Student: The target is a bacterial co-chaperone DjlA N-terminal domain-containing protein.

Target sequence: MLNHILDWARGDARPVADDTTLRRAVAALLMEAARVDDSLDEPESERIQTLLAWRFRLGPFEAAQLGAEAERASDGAVSWHALTHTIREHCDEPARIRIVEMLWDVILADGNIDDLEANLMRRVAALLFVSDADSGAARRRVLARNGATAAANGEPE

Starting binder: MTEREKREARLMLEALAAGAAHYLLLAEEEEDGGDPELAEEFRAKGNDFRRRFNAYYAEIQRRAQ

The two are predicted to dock like this:
């Protein structure tokens, strides 16, 4: 799982959006970014679950399961706490920007952003040593893609 | 539903999902080169939590109408 994300970030493999391993890595990164002083804010956790459910087309149980897995990993029971460190140590800047762009793709699944989501993405970009300018450019690329796609598909919220 | 009832329902759903996540993860570890009989036992336990989650979720949705 960890190696799969690193390989994708380096351009060695291409993750599939419905890849269970990719979903778990994305959830873990977002939950890690949501932590403040080893505490996970309940509204942010619920918002992350909602975004993941929408992005990955999950039913209520599958979304709750993914959230519980990610919170368990984020609490340090597994090697998921090392994920951001491993990304920083083993990915160059373009690879880290690609990871941030993938996270923007998840966050912007419904085409909207609120203050909680903006704070979440600023924290995850900081954890991955991605500048605000590069994160903003990644966000704009995602919005351009989603704008063309969302108008055609009418995705549920 | 009252705010207290909403909070209690949320906590119950979270507990059931956490139980499912625990056993389904253990099942995956045993499937990935461990004991297949133990994997089947863990999956059965995880699926029991899933059934309880879905039943309780449906009950809460009925109350919310």
């Amino acid at each position: 799982m960890l190696n799969h994300i690193l390989d994708w970030a380096r351009g060695d493999a291409r993750p599939v959006a419905d890849d269970t391993t990719l979903r778990r890595a994305v959830a873990a990164l977002l939950m890690e970014a949501a932590r403040v002083d080893d505490s996970l804010d309940e509204p942010e956790s619920e918002r992350i679950q909602t975004l993941l459910a929408w992005r990955f087309r999950l039913g209520p149980f599958e979304a709750a399961q993914l959230g519980a897995e990610a919170e368990r990993a984020s609490d340090g029971a597994v090697s998921w706490h090392a994920l951001t460190h491993t990304i920083r140590e083993h990915c160059d800047e373009p690879a880290r920007i690609r990871i941030v762009e993938m996270l923007w793709d998840v966050i912007l699944a419904d085409g909207n952003i609120d203050d909680l989501e903006a704070n979440l993405m600023r924290r995850v970009a900081a954890l991955l040593f991605v500048s605000d300018a590069d994160s903003g450019a990644a966000r704009r690329r995602v919005l351009a893609r989603n704008g063309a796609t969302a108008a055609a598909n009418g995705e549920p919220e | 539903m009252t705010e207290r009832e909403k909070r209690e329902a949320r906590l119950m759903l979270e507990a059931l999902a956490a139980g499912a996540a625990h056993y389904l993860l253990l099942a995956e570890e045993e499937e990935d080169g461990g004991d297949p009989e133990l994997a089947e036992e863990f999956r059965a336990k995880g699926n029991d939590f899933r059934r309880r989650f879905n039943a309780y979720y449906a009950e809460i949705q009925r109350r919310a109408q």

Tutor: All the structures and outcomes we discuss are computed predictions, not measurements.

Student: What does Glu14Phe/Leu24Tyr, in the binder's first helix, do?

Tutor: It is predicted to improve binding and becomes the running best. Glu14 sits near the target's like-charged Glu42 and Glu46, whereas Phe14 rests against target Ala68 and Glu71. Tyr24 lies against target Phe61 and Gln65, which leucine only grazes. Binder Arg7 also gains a salt bridge to target Glu42. Less repulsion and fuller packing probably help, though neither change is tested alone.

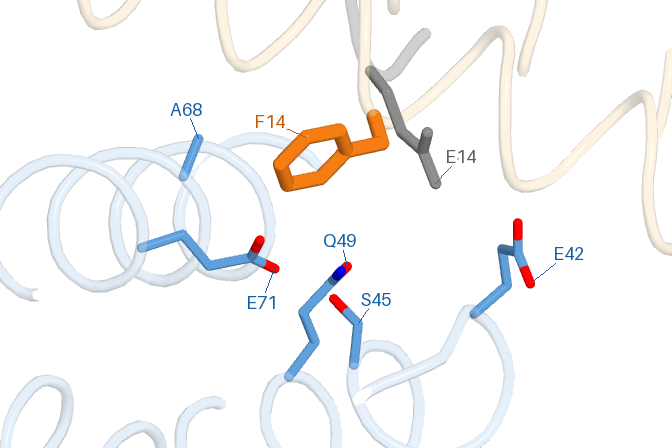
Glu14Phe by target Glu42, Ala68 and Glu71, with the old side chain gray, the new one orange and target residues blue. Throughout, dashed lines are the polar contacts of just the one model drawn; a bond that most other predictions lack is treated as absent in the text.

Student: Building on that, how does Leu25His/Phe53Tyr fare?

Tutor: It is predicted to impair binding severely. Leu25 only brushes the target, but Phe53, on the second helix, nestles against target Pro60, Phe61 and Ala64. A hydroxyl may suit that nonpolar patch poorly, though the variant has no reliable placement to inspect.

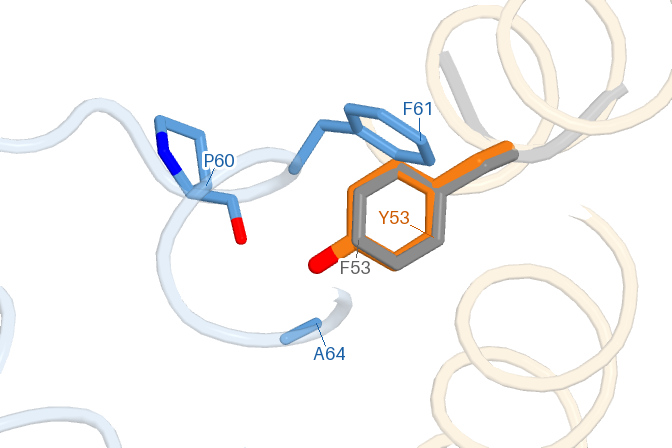
Phe53Tyr overlaid on the earlier pose, beside target Pro60, Phe61 and Ala64.

Student: And Ala20Val/Glu28Asp?

Tutor: This step is also predicted to impair binding greatly, leaving the binder's position uncertain. In the running best, Ala20 touches target Phe61 and Glu28 forms a salt bridge with target Arg24. Branched valine could crowd the ring, and aspartate could be too short for the bridge.

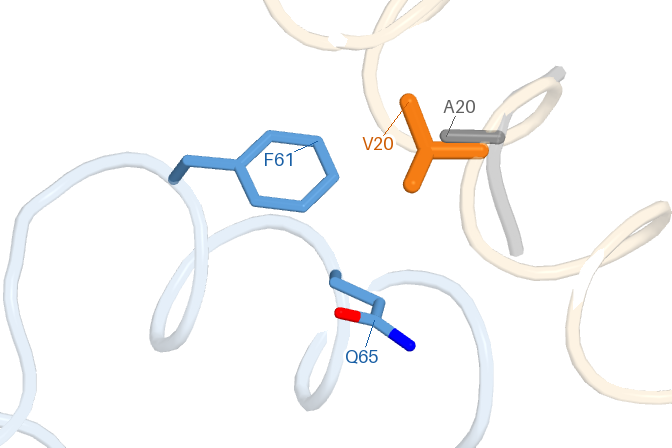
Ala20Val overlaid on the earlier pose, near target Phe61 and Gln65.

Student: What about Tyr24Leu/Phe53Tyr?

Tutor: The pair is predicted to impair binding sharply, with no dependable pose. Both original rings lean on target Phe61. Tyr53 is suspect after two poor results, but losing Tyr24's packing may matter too.

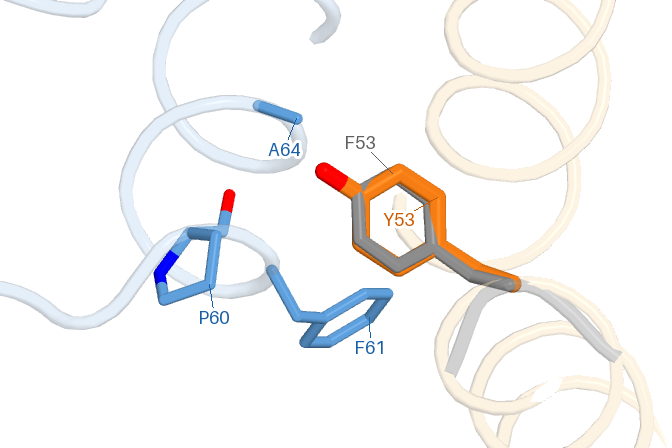
Phe53Tyr superimposed on the earlier pose, with target Pro60, Phe61 and Ala64.

Student: What comes of Leu11Ile/Ala18Arg?

Tutor: It is predicted to improve binding greatly, and both changes join Phe14 and Tyr24 in the running best. Ala18 hardly reaches the target, while Arg18 makes a salt bridge with its Glu71. Ile11 touches target Glu42 as leucine does. Binder Phe14, Ala21 and Leu25 gain packing against target Gln49, Ala68 and Glu69, respectively. The new charge pair is a plausible cause, although isoleucine may contribute.

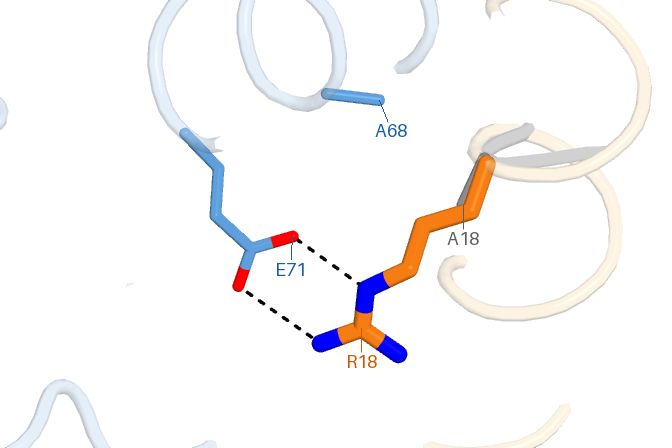
Ala18Arg near target Ala68 and Glu71, with the old binder overlaid on the new pose.

Student: From there, what does Glu28Asp/Glu29Tyr do?

Tutor: It is predicted to impair binding. Glu28 pairs with target Arg24 and Glu29 lies against target Met1 and Ile5, but neither replacement keeps a stable contact. Binder Ala21 and Leu25 lose packing too, suggesting that this end of the helix loosens.

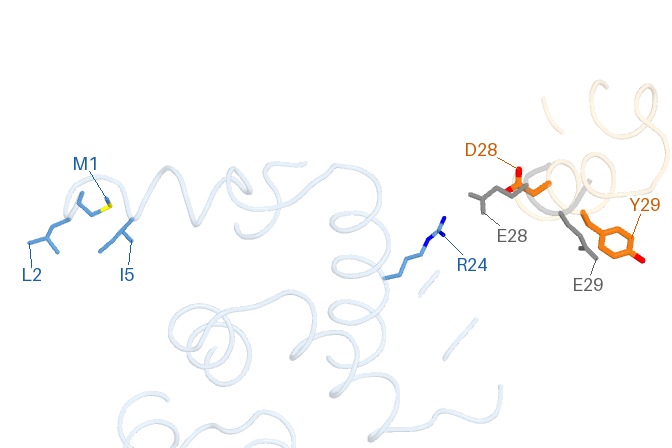
Glu28Asp/Glu29Tyr with target Met1, Leu2, Ile5 and Arg24.

Student: How about His22Ile/Arg50Leu, one on each helix?

Tutor: Together they are predicted to impair binding badly, and no trustworthy pose emerges. His22 rests on and hydrogen-bonds to target Arg72, while Arg50 lies against target Phe61. Isoleucine's side chain cannot make that hydrogen bond, which may be part of the cost.

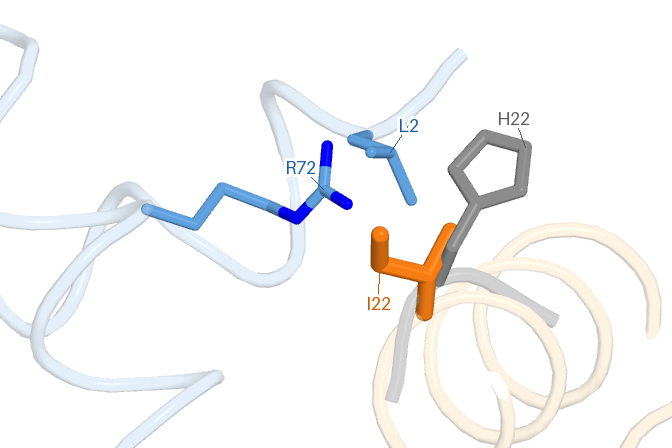
His22Ile overlaid on the earlier pose, beside target Leu2 and Arg72.

Student: And Phe14Arg/His22Tyr?

Tutor: That is predicted to impair binding. Phe14's packing against target Gln49, Gly67, Ala68 and Glu71 gives way to arginine salt bridges with target Glu42 and Glu71 and a hydrogen bond to the target's Leu40 backbone. Tyr22 touches target Leu2 and Arg72 without histidine's hydrogen bond. Binder Arg7 loses its bridge to Glu42, perhaps through competition with the new arginine.

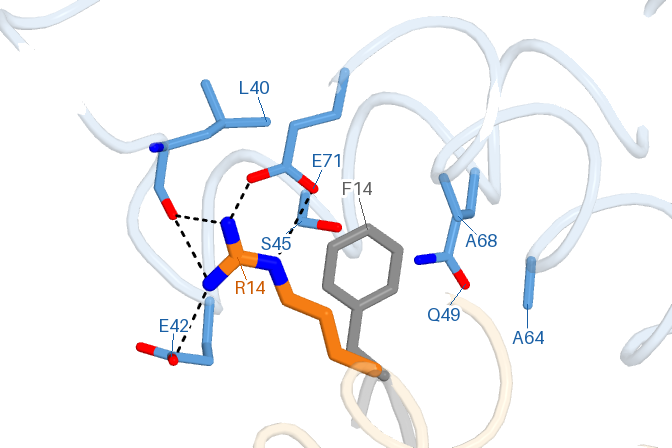
Phe14Arg among target Leu40, Glu42, Gln49, Ala68 and Glu71.

Student: What if the step is Phe14Arg/Arg18Gln?

Tutor: It too is predicted to impair binding. The new arginine again bridges to target Glu42 and Glu71, while Gln18 scarcely reaches Glu71. Binder Asp32 gains a bridge to the target's own Arg14, but binder Arg7 loses its bridge and His22 its hydrogen bond. Added charge pairs apparently cannot repay what is displaced.

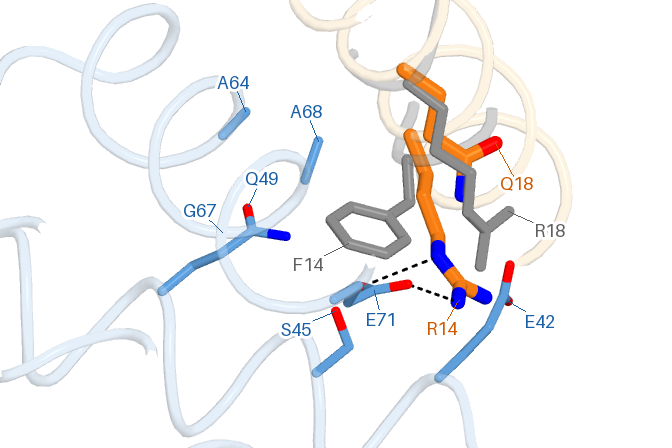
Phe14Arg/Arg18Gln with target Glu42, Gln49, Ala68 and Glu71.

Student: How does Arg18Val/Asn54Glu compare?

Tutor: It is predicted to impair binding heavily, and the binder cannot be placed with confidence. Valine cannot keep the bridge to target Glu71 and is less comfortable in a helix. Asn54 only skims target Phe61, but glutamate there adds negative charge against an acidic target, so either change could hurt.

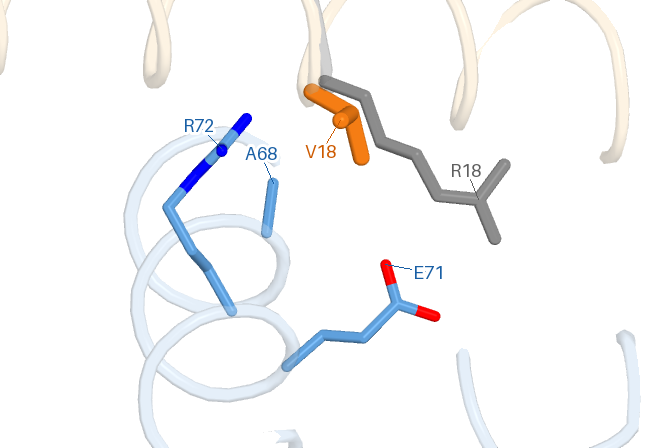
Arg18Val overlaid on the earlier pose, near target Ala68, Glu71 and Arg72.

Student: What happens with Leu26Phe/Tyr57Phe?

Tutor: These changes are predicted to impair binding greatly. Leu26 contacts target Leu2, whereas Phe26 merely brushes target Arg72. Either ring at binder position 57 sits on target Pro60. The binder shifts and loses His22's hydrogen bond, possibly because the bulkier Phe26 fits poorly.

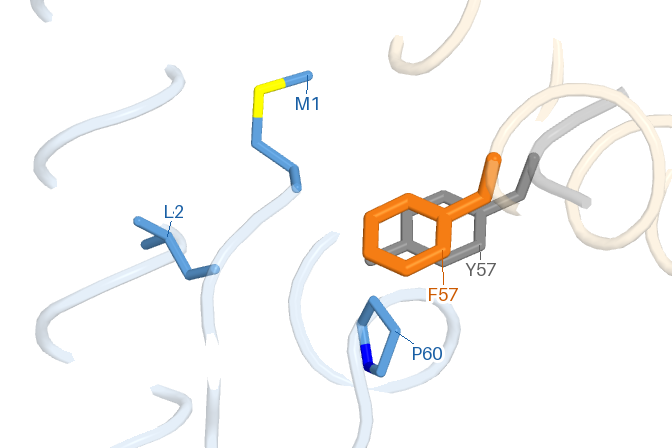
Tyr57Phe with target Met1, Leu2 and Pro60.

Student: And His22Trp/Leu25Phe?

Tutor: This pair is predicted to impair binding severely. Trp22 still lies against target Arg72 but lacks the hydrogen bond. Phe25 also meets Arg72, giving up leucine's contacts with target Ile5 and Glu69. Larger rings seem a poor substitute for the original fit.

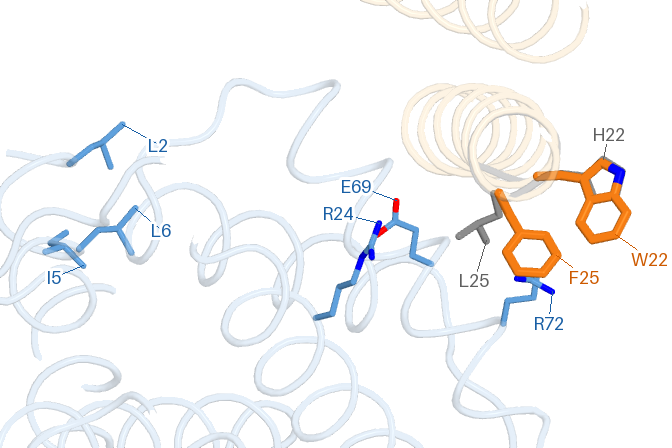
His22Trp/Leu25Phe beside target Leu2, Ile5, Glu69 and Arg72.

Student: What is the effect of Arg7Lys/Phe14Val?

Tutor: It is predicted to impair binding. Lys7 keeps the charge but not the bridge to target Glu42, and binder Ile11 loses touch with that residue too. Val14 makes no lasting contact, probably being too small to cover the target surface around Gly67 and Ala68.

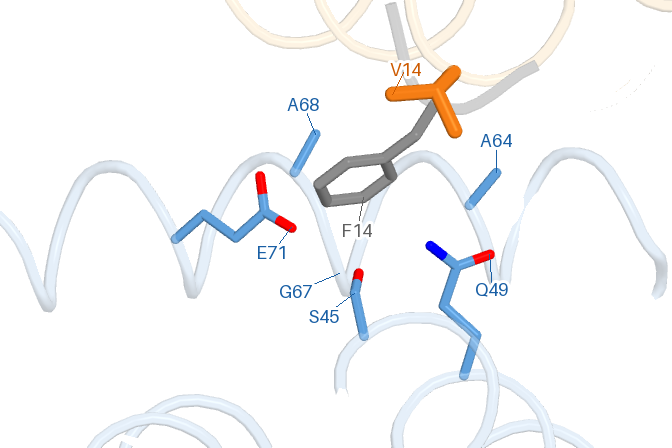
Phe14Val facing target Gln49, Gly67, Ala68 and Glu71.

Student: What about Glu28Met/Phe53Asp?

Tutor: The step is predicted to impair binding sharply and yields no reliable pose. Methionine cannot form Glu28's bridge to target Arg24, and aspartate would put a charge where Phe53 covers target Pro60, Phe61 and Ala64. Burying an unpaired charge is usually costly.

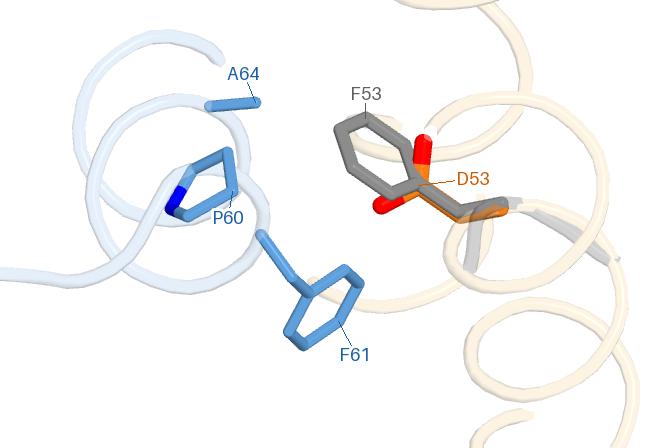
Phe53Asp overlaid on the earlier pose, against target Pro60, Phe61 and Ala64.

Student: How does Ile11Arg/Glu28Trp turn out?

Tutor: It is predicted to impair binding greatly. Ile11's packing against target Glu42 and Glu28's bridge to target Arg24 disappear, and neither newcomer finds a steady partner. Binder Arg7's bridge goes too. Simply placing arginine near an acidic patch does not ensure a salt bridge.

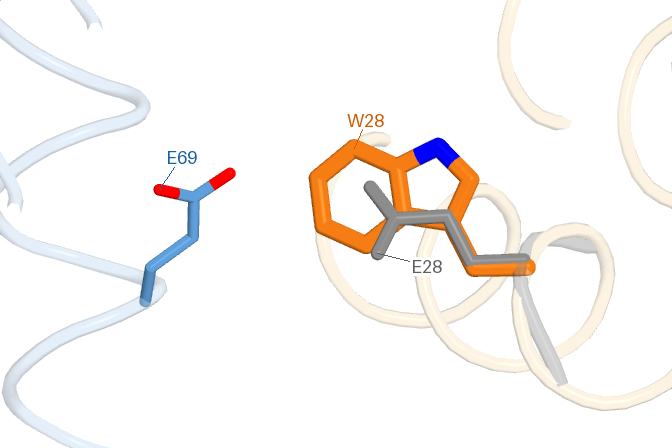
Glu28Trp near target Glu69, with the old binder overlaid on the new pose.

Student: How does Arg10Tyr/Phe53Ile fare?

Tutor: That step is predicted to impair binding heavily, and the binder's placement becomes uncertain. Tyrosine lacks the charge for Arg10's bridge to target Glu46, and isoleucine may cover target Pro60, Phe61 and Ala64 less well than phenylalanine does.

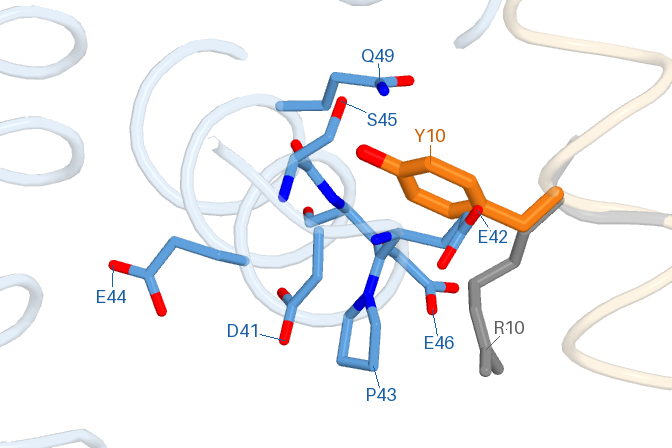
Arg10Tyr overlaid on the earlier pose, near target Glu42, Pro43 and Glu46.

Student: And Leu25Ala/Glu28Ile?

Tutor: This is predicted to impair binding badly. Ala25 gives up leucine's hold on target Ile5 and Glu69 and only grazes target Arg72. Ile28 removes a like charge near Glu69, but also the bridge to target Arg24. Those losses seem to outweigh a new bridge from binder Arg10 to target Glu42.

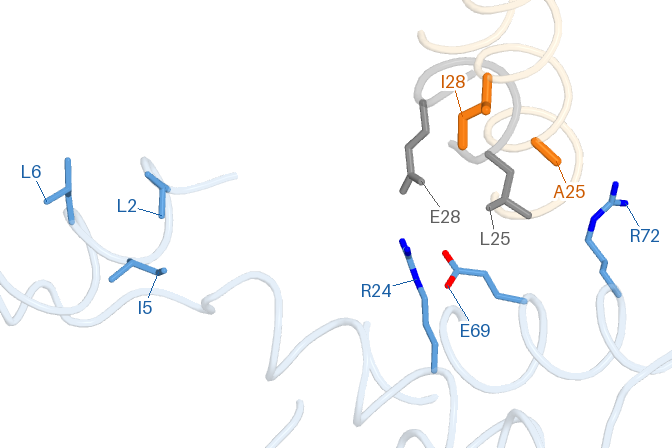
Leu25Ala/Glu28Ile with target Ile5, Arg24, Glu69 and Arg72.

Student: What does Arg10Asn/Glu28Lys do?

Tutor: It is predicted to impair binding severely. Asn10 touches and hydrogen-bonds to target Glu46, but lacks arginine's salt bridge. Lys28 holds no contact, perhaps repelled by target Arg24, and binder Arg7, Ala21 and Leu25 lose contacts as well.

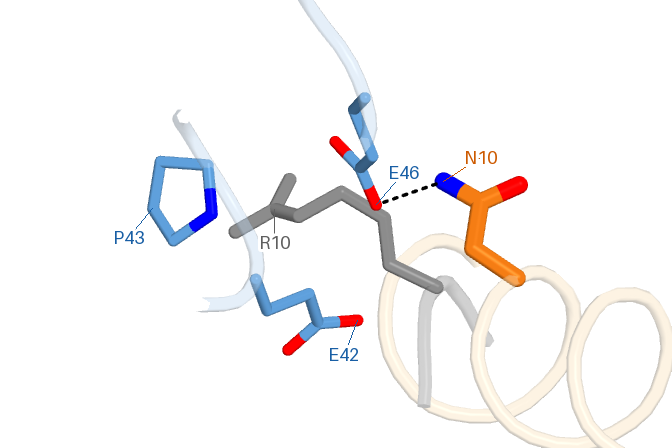
Arg10Asn beside target Glu42, Pro43 and Glu46.

Student: Which design is best overall?

Tutor: The one carrying Leu11Ile/Glu14Phe/Ala18Arg/Leu24Tyr. It is predicted to improve binding greatly over the start, and its interface is modelled with confidence.

Its sequence: MTEREKREARIMLFALARGAAHYYLLAEEEEDGGDPELAEEFRAKGNDFRRRFNAYYAEIQRRAQ

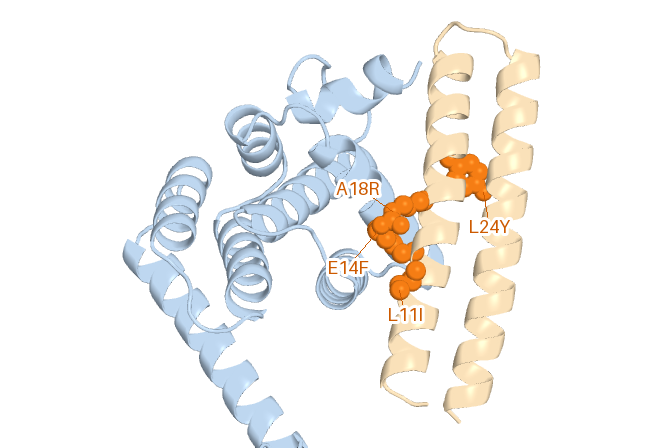
The whole final complex, with the target pale blue, the binder pale orange and side chains that differ from the start as orange spheres.

Student: So what does this target want from a binder?

Tutor: The predictions favor arginines at binder positions 7, 10 and 18, facing target Glu42, Glu46 and Glu71, with phenylalanine at 14 covering target Gly67 and Ala68. Around target Pro60, Phe61 and Ala64, they favor the binder's Tyr24, Phe53 and Tyr57 rings alongside Arg50 and a small Ala20. Farther along the first helix, His22 hydrogen-bonds to target Arg72, Leu25 and Leu26 meet target Ile5 and Leu2, and Glu28 pairs with target Arg24.

They disfavor charged or small residues at binder position 14, bulkier rings at 22, 25 and 26, and replacing Glu28 or Phe53. Because the changes come in pairs, each single-position preference remains an inference.